# Mutations in a minibinder designed against phytanoyl-CoA dioxygenase

Target, a bacterial phytanoyl-CoA dioxygenase (PhyH): MANPPHRPAPGSPEFHRLWPTLFMAVTLPGHEQANAMLSGLVLEKNAEQEQMTTDYLNQNLMEEDNPAVLWLSQCFDRAIQDYAQEAGITYEMDWAIQAWPNVNFRGDYHNLHNHPHAWLSGTYYLNVPDQSAADTFRSDLNPGAISFFDPRPQANMGAVRGDGQFDPEFRRLPEAGELFLWPAFLHHLVHPNLVDVPRLSISFNVVLRDKARYL

Starting minibinder, 91 residues: DDEDFDDLDDAEEFMLEEARRDHGGGDDPKAKKFVKFLLNMYKDNPDEFTEWFMRRGDRSVPRSARHHEKDYHDYSFIVIYLIRVLKKLKR

The two are predicted to dock like this:
């Protein structure tokens, strides 16, 4: 039996999604109780280094002796497993999670960046203050949001504002208890907090281990 | 495992007994705090909490969660016991 041709039937188009970028958002059940404990921990860590909005390279937050951190660790594992399944990954993986706190007072933001050497990056939101109280007349600001940008260097068509197929910016206003997970190579920007209540979050990288087993 | 759980105190006792038998962790103060923490969280969103923790990929995905512990008190087994309890709670 000869190999069949690899052509679509006449009049029946074939579609392929080449190198799709997968972004995950989920609200964690139990966040109302966990966020009280996690917010206290995050504020304590920030007070130890008050000159920084983030504590990126200090001790991994996942190592804290705190039941809310244990819960968060389990939730991160579940989210990563769901992400891998949706991405169509069928082989065994082993990863480590590096997590750090962010405290964003009024005016604080995080400039455009990505996370080299990681597979996935994410952020879990503890407190996202309502920006409607911001005293600004500028309608083109996006206070409290996070923006992700199309990783394809040729993608420069902005023909349909807000449509993810044509708009190179994907912007979300998070809520407390939301977890976002994305490929670590995605450029993203954290818009300023414009109110006096701080925005609190925990960011993390997912680093693959034992690379010989993945390759 | 033929027990029905009518309240969270019974569920807590079951989880700690299972952890003690399997891993010696039932008397561990950290395990006790974690069990109580998880069951308290269940009360606010029972159905979503149950679905979230029962959702697993069909793949075995090795994980270095043990890496964050002194080798461990493999607290991921507490989540397994939680799943069993959540299936049996009436709420």
């Amino acid at each position: 039996m000869a190999n069949p041709p690899h052509r679509p039937a006449p009049g029946s188009p074939e579609f392929h999604r080449l190198w799709p970028t997968l972004f995950m958002a989920v609200t964690l059940p139990g966040h109302e109780q966990a966020n009280a404990m996690l917010s206290g921990l995050v504020l304590e860590k920030n007070a130890e280094q008050e000159q920084m909005t983030t504590d990126y390279l200090n001790q991994n937050l996942m190592e804290e002796d705190n039941p809310a951190v244990l819960w968060l660790s389990q939730c991160f594992d579940r989210a990563i497993q769901d992400y891998a399944q949706e991405a169509g990954i069928t082989y065994e993986m082993d990863w480590a999670i590096q997590a750090w706190p962010n405290v964003n007072f009024r005016g604080d933001y995080h400039n455009l960046h990505n996370h080299p050497h990681a597979w996935l990056s994410g952020t879990y939101y503890l407190n996202v203050p309502d920006q409607s109280a911001a005293d600004t007349f500028r309608s083109d600001l996006n206070p409290g949001a996070i923006s992700f940008f199309d990783p394809r260097p040729q993608a420069n068509m902005g023909a349909v504002r807000g449509d993810g197929q044509f708009d190179p910016e994907f912007r979300r206003l998070p809520e407390a208890g939301e977890l976002f997970l994305w490929p670590a190579f995605l450029h993203h920007l954290v818009h300023p907090n414009l109110v006096d209540v701080p925005r609190l979050s925990i960011s993390f990288n997912v680093v693959l281990r034992d690379k010989a087993r993945y390759l | 495992d033929d027990e029905d759980f009518d309240d969270l105190d019974d569920a807590e006792e079951f989880m700690l007994e299972e952890a003690r038998r399997d891993h010696g962790g039932g008397d561990d103060p950290k395990a006790k705090k974690f069990v109580k923490f998880l069951l308290n969280m269940y009360k606010d969103n029972p159905d979503e909490f149950t679905e979230w923790f029962m959702r697993r990929g069909d793949r075995s995905v090795p994980r270095s969660a043990r890496h964050h512990e002194k080798d461990y008190h493999d607290y991921s087994f507490i989540v397994i016991y939680l799943i069993r309890v959540l299936k049996k709670l009436k709420r």

The site combines a largely hydrophobic surface, including target Leu28, Pro29, Pro67, Leu70 and Trp71, with a polar stretch around target Arg78, Gln81 and Asp82. Binder helices 2, 3 and 5 cover the hydrophobic surface, while the loop after helix 3 follows the polar stretch and helix 4 reaches target Trp95 and Arg209. All structures and binding changes described here are computed, not measured.

## W52F

Binder Trp52, in helix 3, rests against target Val26, Leu28, Pro29, Cys75, Arg78 and Ala79. With phenylalanine in its place, predicted binding is improved, and the mutant becomes the current lead.

Phe52 keeps these contacts except for target Ala79 and adds a backbone hydrogen bond to target Arg78. Binder Phe53 also gains contact with target Cys75. The smaller ring probably fills the hydrophobic patch adequately while letting the helix settle closer.

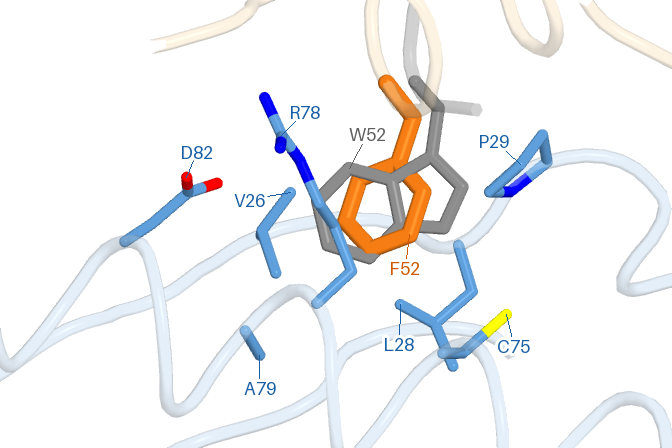
W52F among target Val26, Leu28, Pro29, Cys75 and Arg78, with the old side chain in gray, the new one in orange and target residues in blue. The close-ups each come from a single predicted structure, whose polar contacts are dashed; the text follows the consensus of the predictions, so the two can differ.

## D58N

Asp58 lies in the binder loop after helix 3 and has no lasting contact with the target. Exchanging it for its neutral amide, asparagine, leaves predicted binding essentially unchanged, so the current lead stands.

Asn58 only grazes target Gln85. The negative charge at this position appears to matter little.

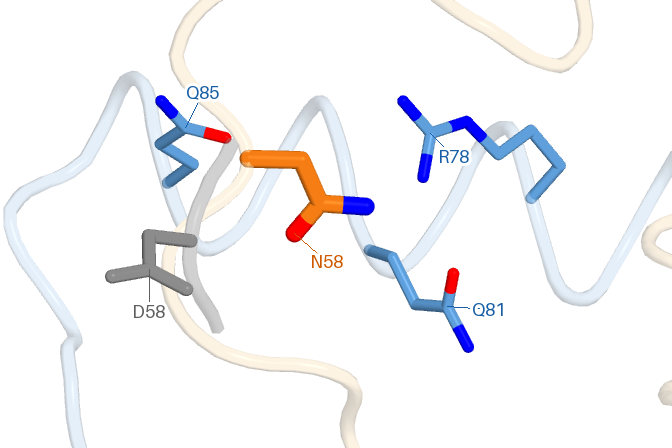
D58N near target Arg78, Gln81 and Gln85, with the old binder superposed on the new pose.

## S60R

Binder Ser60, in the same loop, also lacks a consistent partner on the target. The arginine mutant is about level with the current lead by the score and is not retained.

Arg60 brushes target Thr90, and binder Asp58 now contacts and hydrogen-bonds to target Gln85. These polar contacts may be too exposed to water to give a net gain.

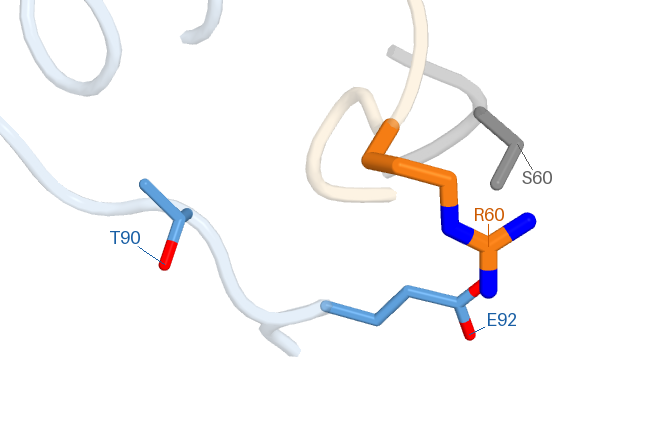
S60R with target Thr90 and Glu92.

## M41E

Met41, in binder helix 2, lies against target Gly30 and Trp71. The glutamate mutant is expected to be a far weaker binder, and methionine is kept.

No reliable bound arrangement emerges, so the new contacts cannot be described. A likely cause is the cost of stripping water from a carboxylate and placing it against a nonpolar surface that suits methionine.

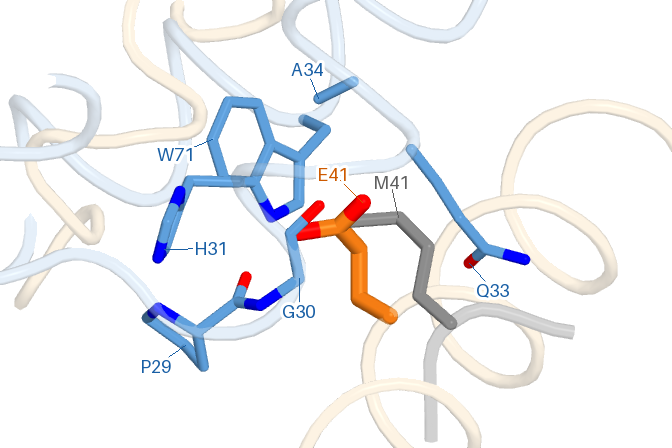
M41E superposed on the earlier design's pose, near target Gly30, Gln33, Ala34 and Trp71.

## R59Y and S60R

In the binder loop, Arg59 makes only marginal contact with target Gln85, and Ser60 has no stable partner. The double mutant, with tyrosine and arginine at these positions, is a better predicted binder. Both mutations join W52F in the current lead.

Tyr59 lies against target Asp77, Arg78 and Gln81 and hydrogen-bonds to target Gln74, while Arg60 forms a backbone hydrogen bond to target Gln81. Binder Phe53 and Arg56 replace Phe52 in making backbone hydrogen bonds to target Arg78, and Arg56 gains a salt bridge with target Asp82.

Because S60R alone is neutral, the tyrosine is the likelier contributor, perhaps by covering the aliphatic parts of these polar side chains. R59Y is not tested alone, however, and the two may cooperate.

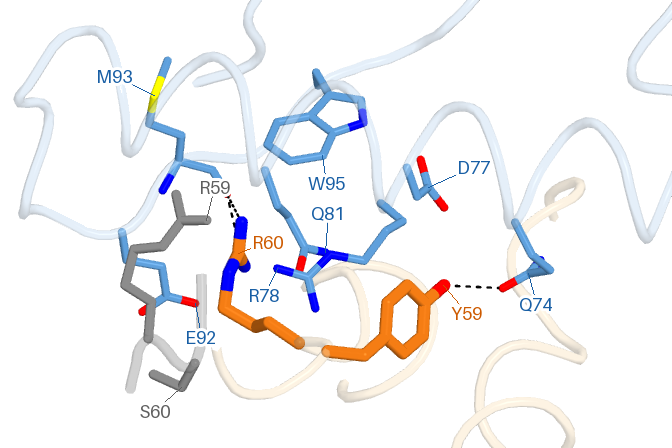
R59Y and S60R with target Gln74, Asp77, Arg78 and Gln81, the old binder superposed on the new pose.

## F34S

Binder Phe34 projects from helix 2 onto target Pro67, Leu70, Trp71 and Gln74. The predicted effect of substituting serine is negative, and the mutation is dropped.

Ser34 retains just a light contact with target Pro67, and binder Phe37 loses target Trp71. New contacts from binder Phe49 to target Trp71 and from binder Pro62 to target Asp77 do not compensate. A small polar residue presumably leaves this hydrophobic surface poorly covered.

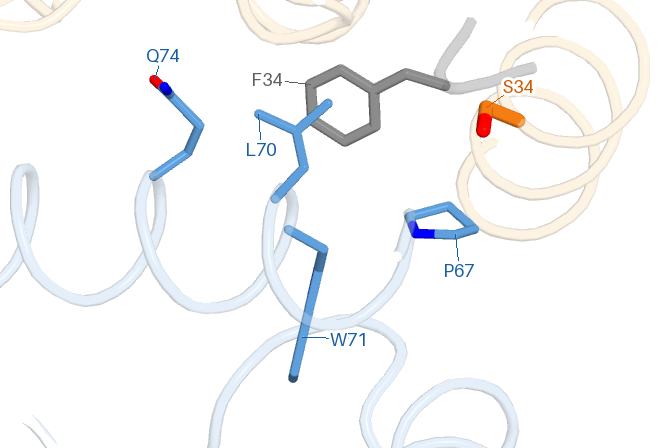
F34S facing target Pro67, Leu70, Trp71 and Gln74.

## F49Y

Phe49, in binder helix 3, contacts target Pro29, and tyrosine adds a hydroxyl to its ring. This mutant is expected to be a stronger binder and becomes the current lead.

Tyr49 itself only skims target Pro29 and Gln74. The gains appear at binder Tyr42, which now rests on target Pro29 and hydrogen-bonds to both its backbone and target Trp71. Meanwhile, binder Phe53 loses target Pro29, and binder Arg56 loses its bonds to target Arg78 and Asp82. The benefit therefore seems indirect, possibly arising from repacking that brings Tyr42 into the interface.

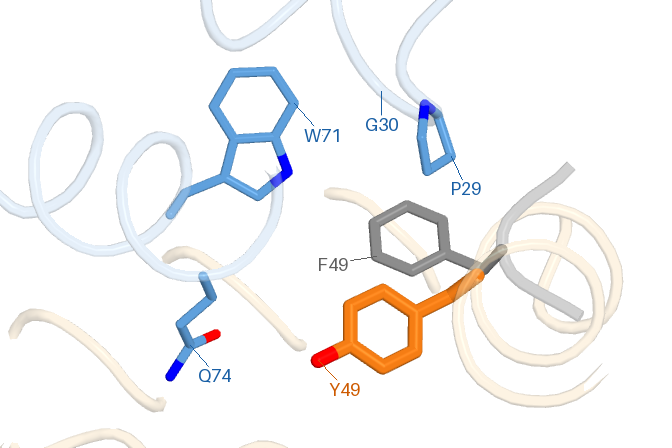
F49Y beside target Pro29, Gly30, Trp71 and Gln74.

## D58W and Y59D

Binder loop residues Asp58 and Tyr59 both face target Arg78 and Gln81, the aspartate loosely and the tyrosine closely. With tryptophan at 58 and aspartate at 59, predicted binding is greatly reduced. Neither mutation is kept.

Neither new residue holds a contact with the target. The binder shifts, and its Phe34 and Phe37 both lose target Trp71. Removal of the Tyr59 ring plausibly unseats the loop, but a contribution from the bulky Trp58 cannot be excluded.

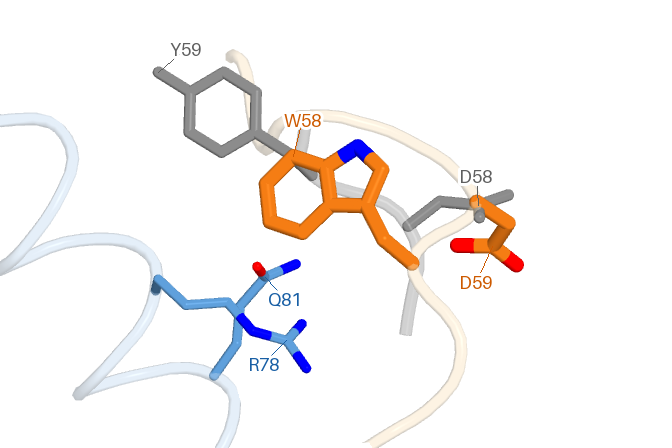
D58W and Y59D near target Arg78 and Gln81, with the old binder overlaid on the new pose.

## D58N and Y72R

Binder Asp58 sits at the fringe of target Arg78 and Gln81. Tyr72, in binder helix 5, nestles against target Met62, Ser73 and Ile97 and hydrogen-bonds to the Ile97 backbone. The mutant carrying asparagine and arginine at these positions is inferior by the score and is set aside.

Asn58 keeps the same faint contacts, whereas Arg72 finds no stable partner. Since D58N is neutral in an earlier lead, loss of the tyrosine's interactions is the more probable cause.

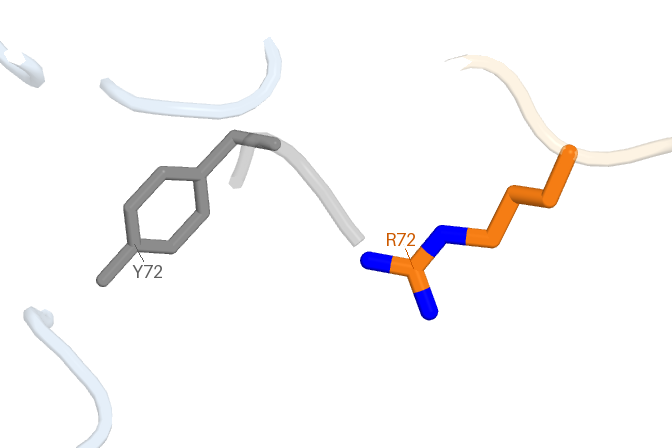
Y72R with the old binder overlaid on the new pose and no target residue near enough to be drawn.

## Y72R

Here arginine alone replaces binder Tyr72, the residue that contacts target Met62, Ser73 and Ile97. The single mutant is also a poorer predicted binder, and the current lead stays.

Arg72 scarcely reaches target Asp77, and the salt bridge from binder Asp71 to target Arg209 disappears. Y72R is thus unfavorable without D58N. In this setting, the flexible, charged chain apparently cannot replace the ring's packing and the hydroxyl's hydrogen bond.

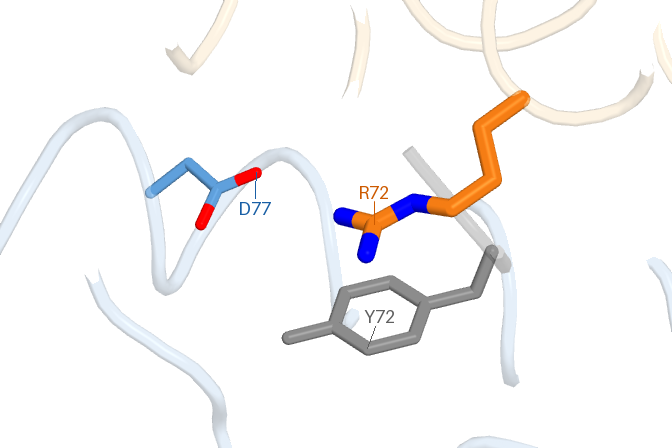
Y72R and target Asp77, with the old binder superposed on the new pose.

## Y72R and S76G

This mutant pairs the same replacement of Tyr72 with glycine at binder Ser76, which lies one helical turn away and lightly contacts target Gln74 and Asp77. Predicted binding is about the same as for the current lead, which remains in place.

Arg72 now forms a salt bridge with target Asp77 and a hydrogen bond to the backbone of target Trp95, although it approaches the positive charge of target Arg209. Comparison with Y72R alone indicates that S76G offsets the penalty. Glycine may provide the room or flexibility that arginine needs to reach these partners.

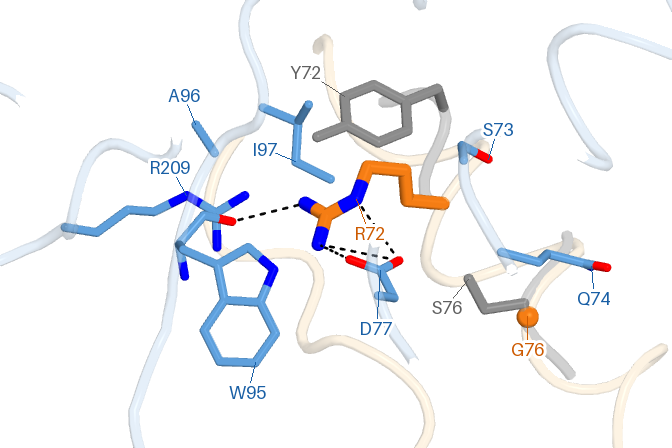
Y72R and S76G among target Gln74, Asp77, Trp95, Ile97 and Arg209.

## A31L and S76G

Ala31, in binder helix 2, has no persistent target contact, and binder Ser76 borders target Gln74 and Asp77. Changing them to leucine and glycine has a neutral predicted effect, and neither is carried forward.

Leu31 does not engage the target, and Gly76 only grazes target Gln74. Unless the two effects cancel, S76G seems to help with arginine at binder position 72 but not with tyrosine.

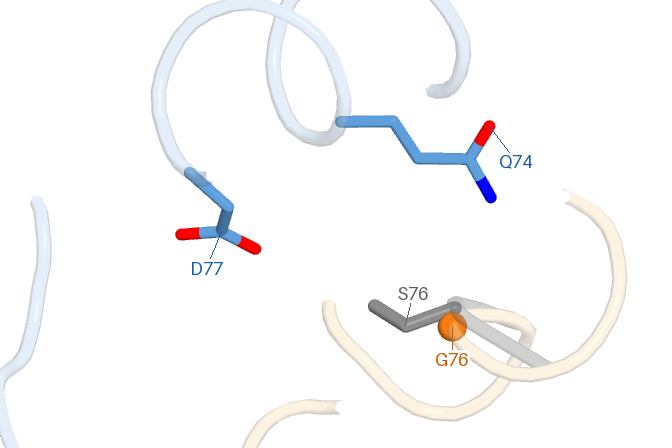
S76G next to target Gln74 and Asp77.

## K30V

Binder Lys30, in helix 2, leans on target Asp65 and Leu70. The valine mutant is a comparable predicted binder and does not displace the current lead.

Val30 keeps the contact with target Asp65 but not Leu70, and binder Lys33 loses target Pro67. Lys30 forms no salt bridge in the current lead, which may explain why its charge is dispensable.

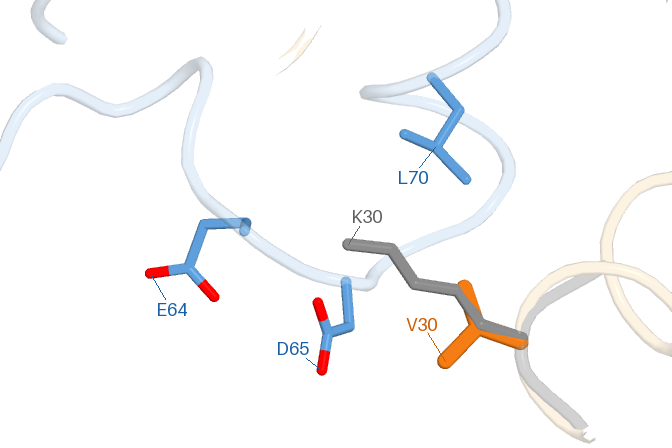
K30V with target Glu64, Asp65 and Leu70.

## R56W

Arg56, in the binder loop, lies against target Asp82 and forms a salt bridge with target Glu86. Predicted binding is reduced when tryptophan replaces it, so arginine stays.

Trp56 contacts target Arg78 and Gln85 instead, and binder Gly57 loses its backbone hydrogen bond to target Arg78. Gains elsewhere, including a salt bridge from binder Arg55 to target Asp82, do not make up the difference. The two acidic target residues probably favor a cation here over a large ring.

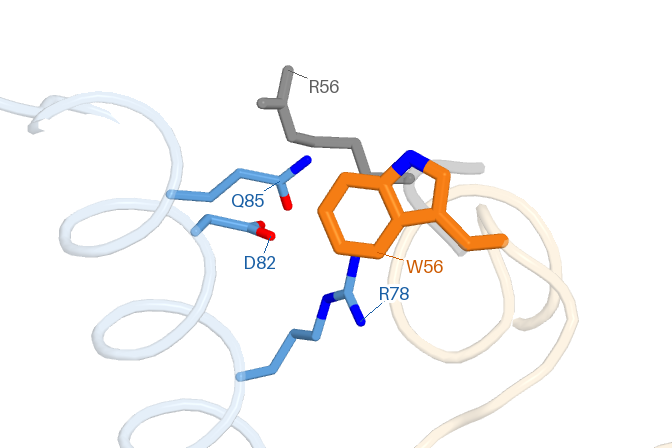
R56W near target Arg78, Asp82 and Gln85, with the old binder overlaid on the new pose.

## Y42W and R60E

Tyr42, in binder helix 2, contacts target Pro29 and Trp71 and hydrogen-bonds to both. Binder loop residue Arg60 makes a backbone hydrogen bond to target Gln81. With tryptophan at 42 and glutamate at 60, the mutant is far inferior by the score and is discarded.

Trp42 has no lasting contact with the target, while Glu60 preserves the backbone bond. This points to the loss of Tyr42, whose hydroxyl tryptophan lacks. The charge reversal at 60 may also contribute, since neither mutation is tested separately.

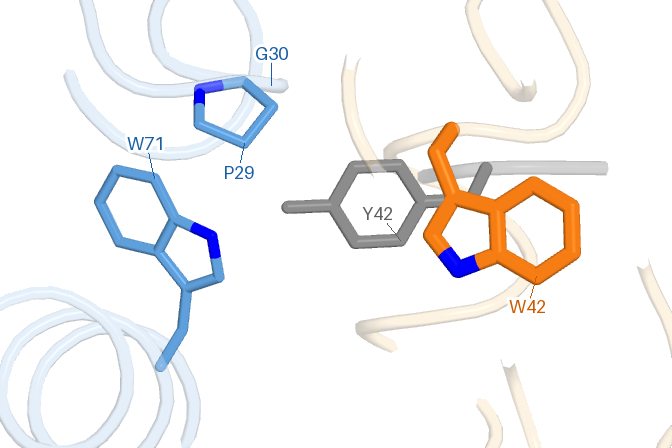
Y42W beside target Pro29, Gly30 and Trp71.

## Final design

The best design overall carries F49Y, W52F, R59Y and S60R. It is expected to be a far stronger binder than the starting design, and its interface is modelled with confidence.

Final sequence: DDEDFDDLDDAEEFMLEEARRDHGGGDDPKAKKFVKFLLNMYKDNPDEYTEFFMRRGDYRVPRSARHHEKDYHDYSFIVIYLIRVLKKLKR

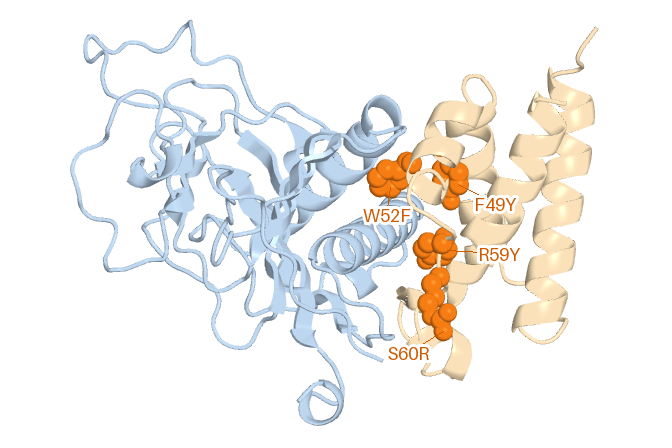
The final complex, with the target in pale blue, the binder in pale orange and the side chains changed by F49Y, W52F, R59Y and S60R as orange spheres.

## What this target wants from a binder

The predictions favor nonpolar coverage of the surface around target Trp71, supplied by binder Phe34 and Met41 alongside the unvaried Phe37 and Leu38. Near target Pro29, they prefer phenylalanine to tryptophan at binder position 52 and tyrosine to phenylalanine at 49, the latter apparently helping binder Tyr42 to form hydrogen bonds.

Along the polar stretch, the favored binder loop pairs Tyr59, lying on target Arg78 and Gln81, with Arg60, and keeps a positive Arg56 near target Asp82 and Glu86. Tyrosine suits binder position 72, beside target Ile97, and arginine matches it only when accompanied by Gly76. Binder positions 30, 31 and 76 tolerate the replacements tried, as does 58 with asparagine.

The predictions argue against a negative charge at binder position 41, a small polar residue at 34 and tryptophan at 56. They also strongly disfavor D58W with Y59D and Y42W with R60E, two pairs that each remove a tyrosine from the interface.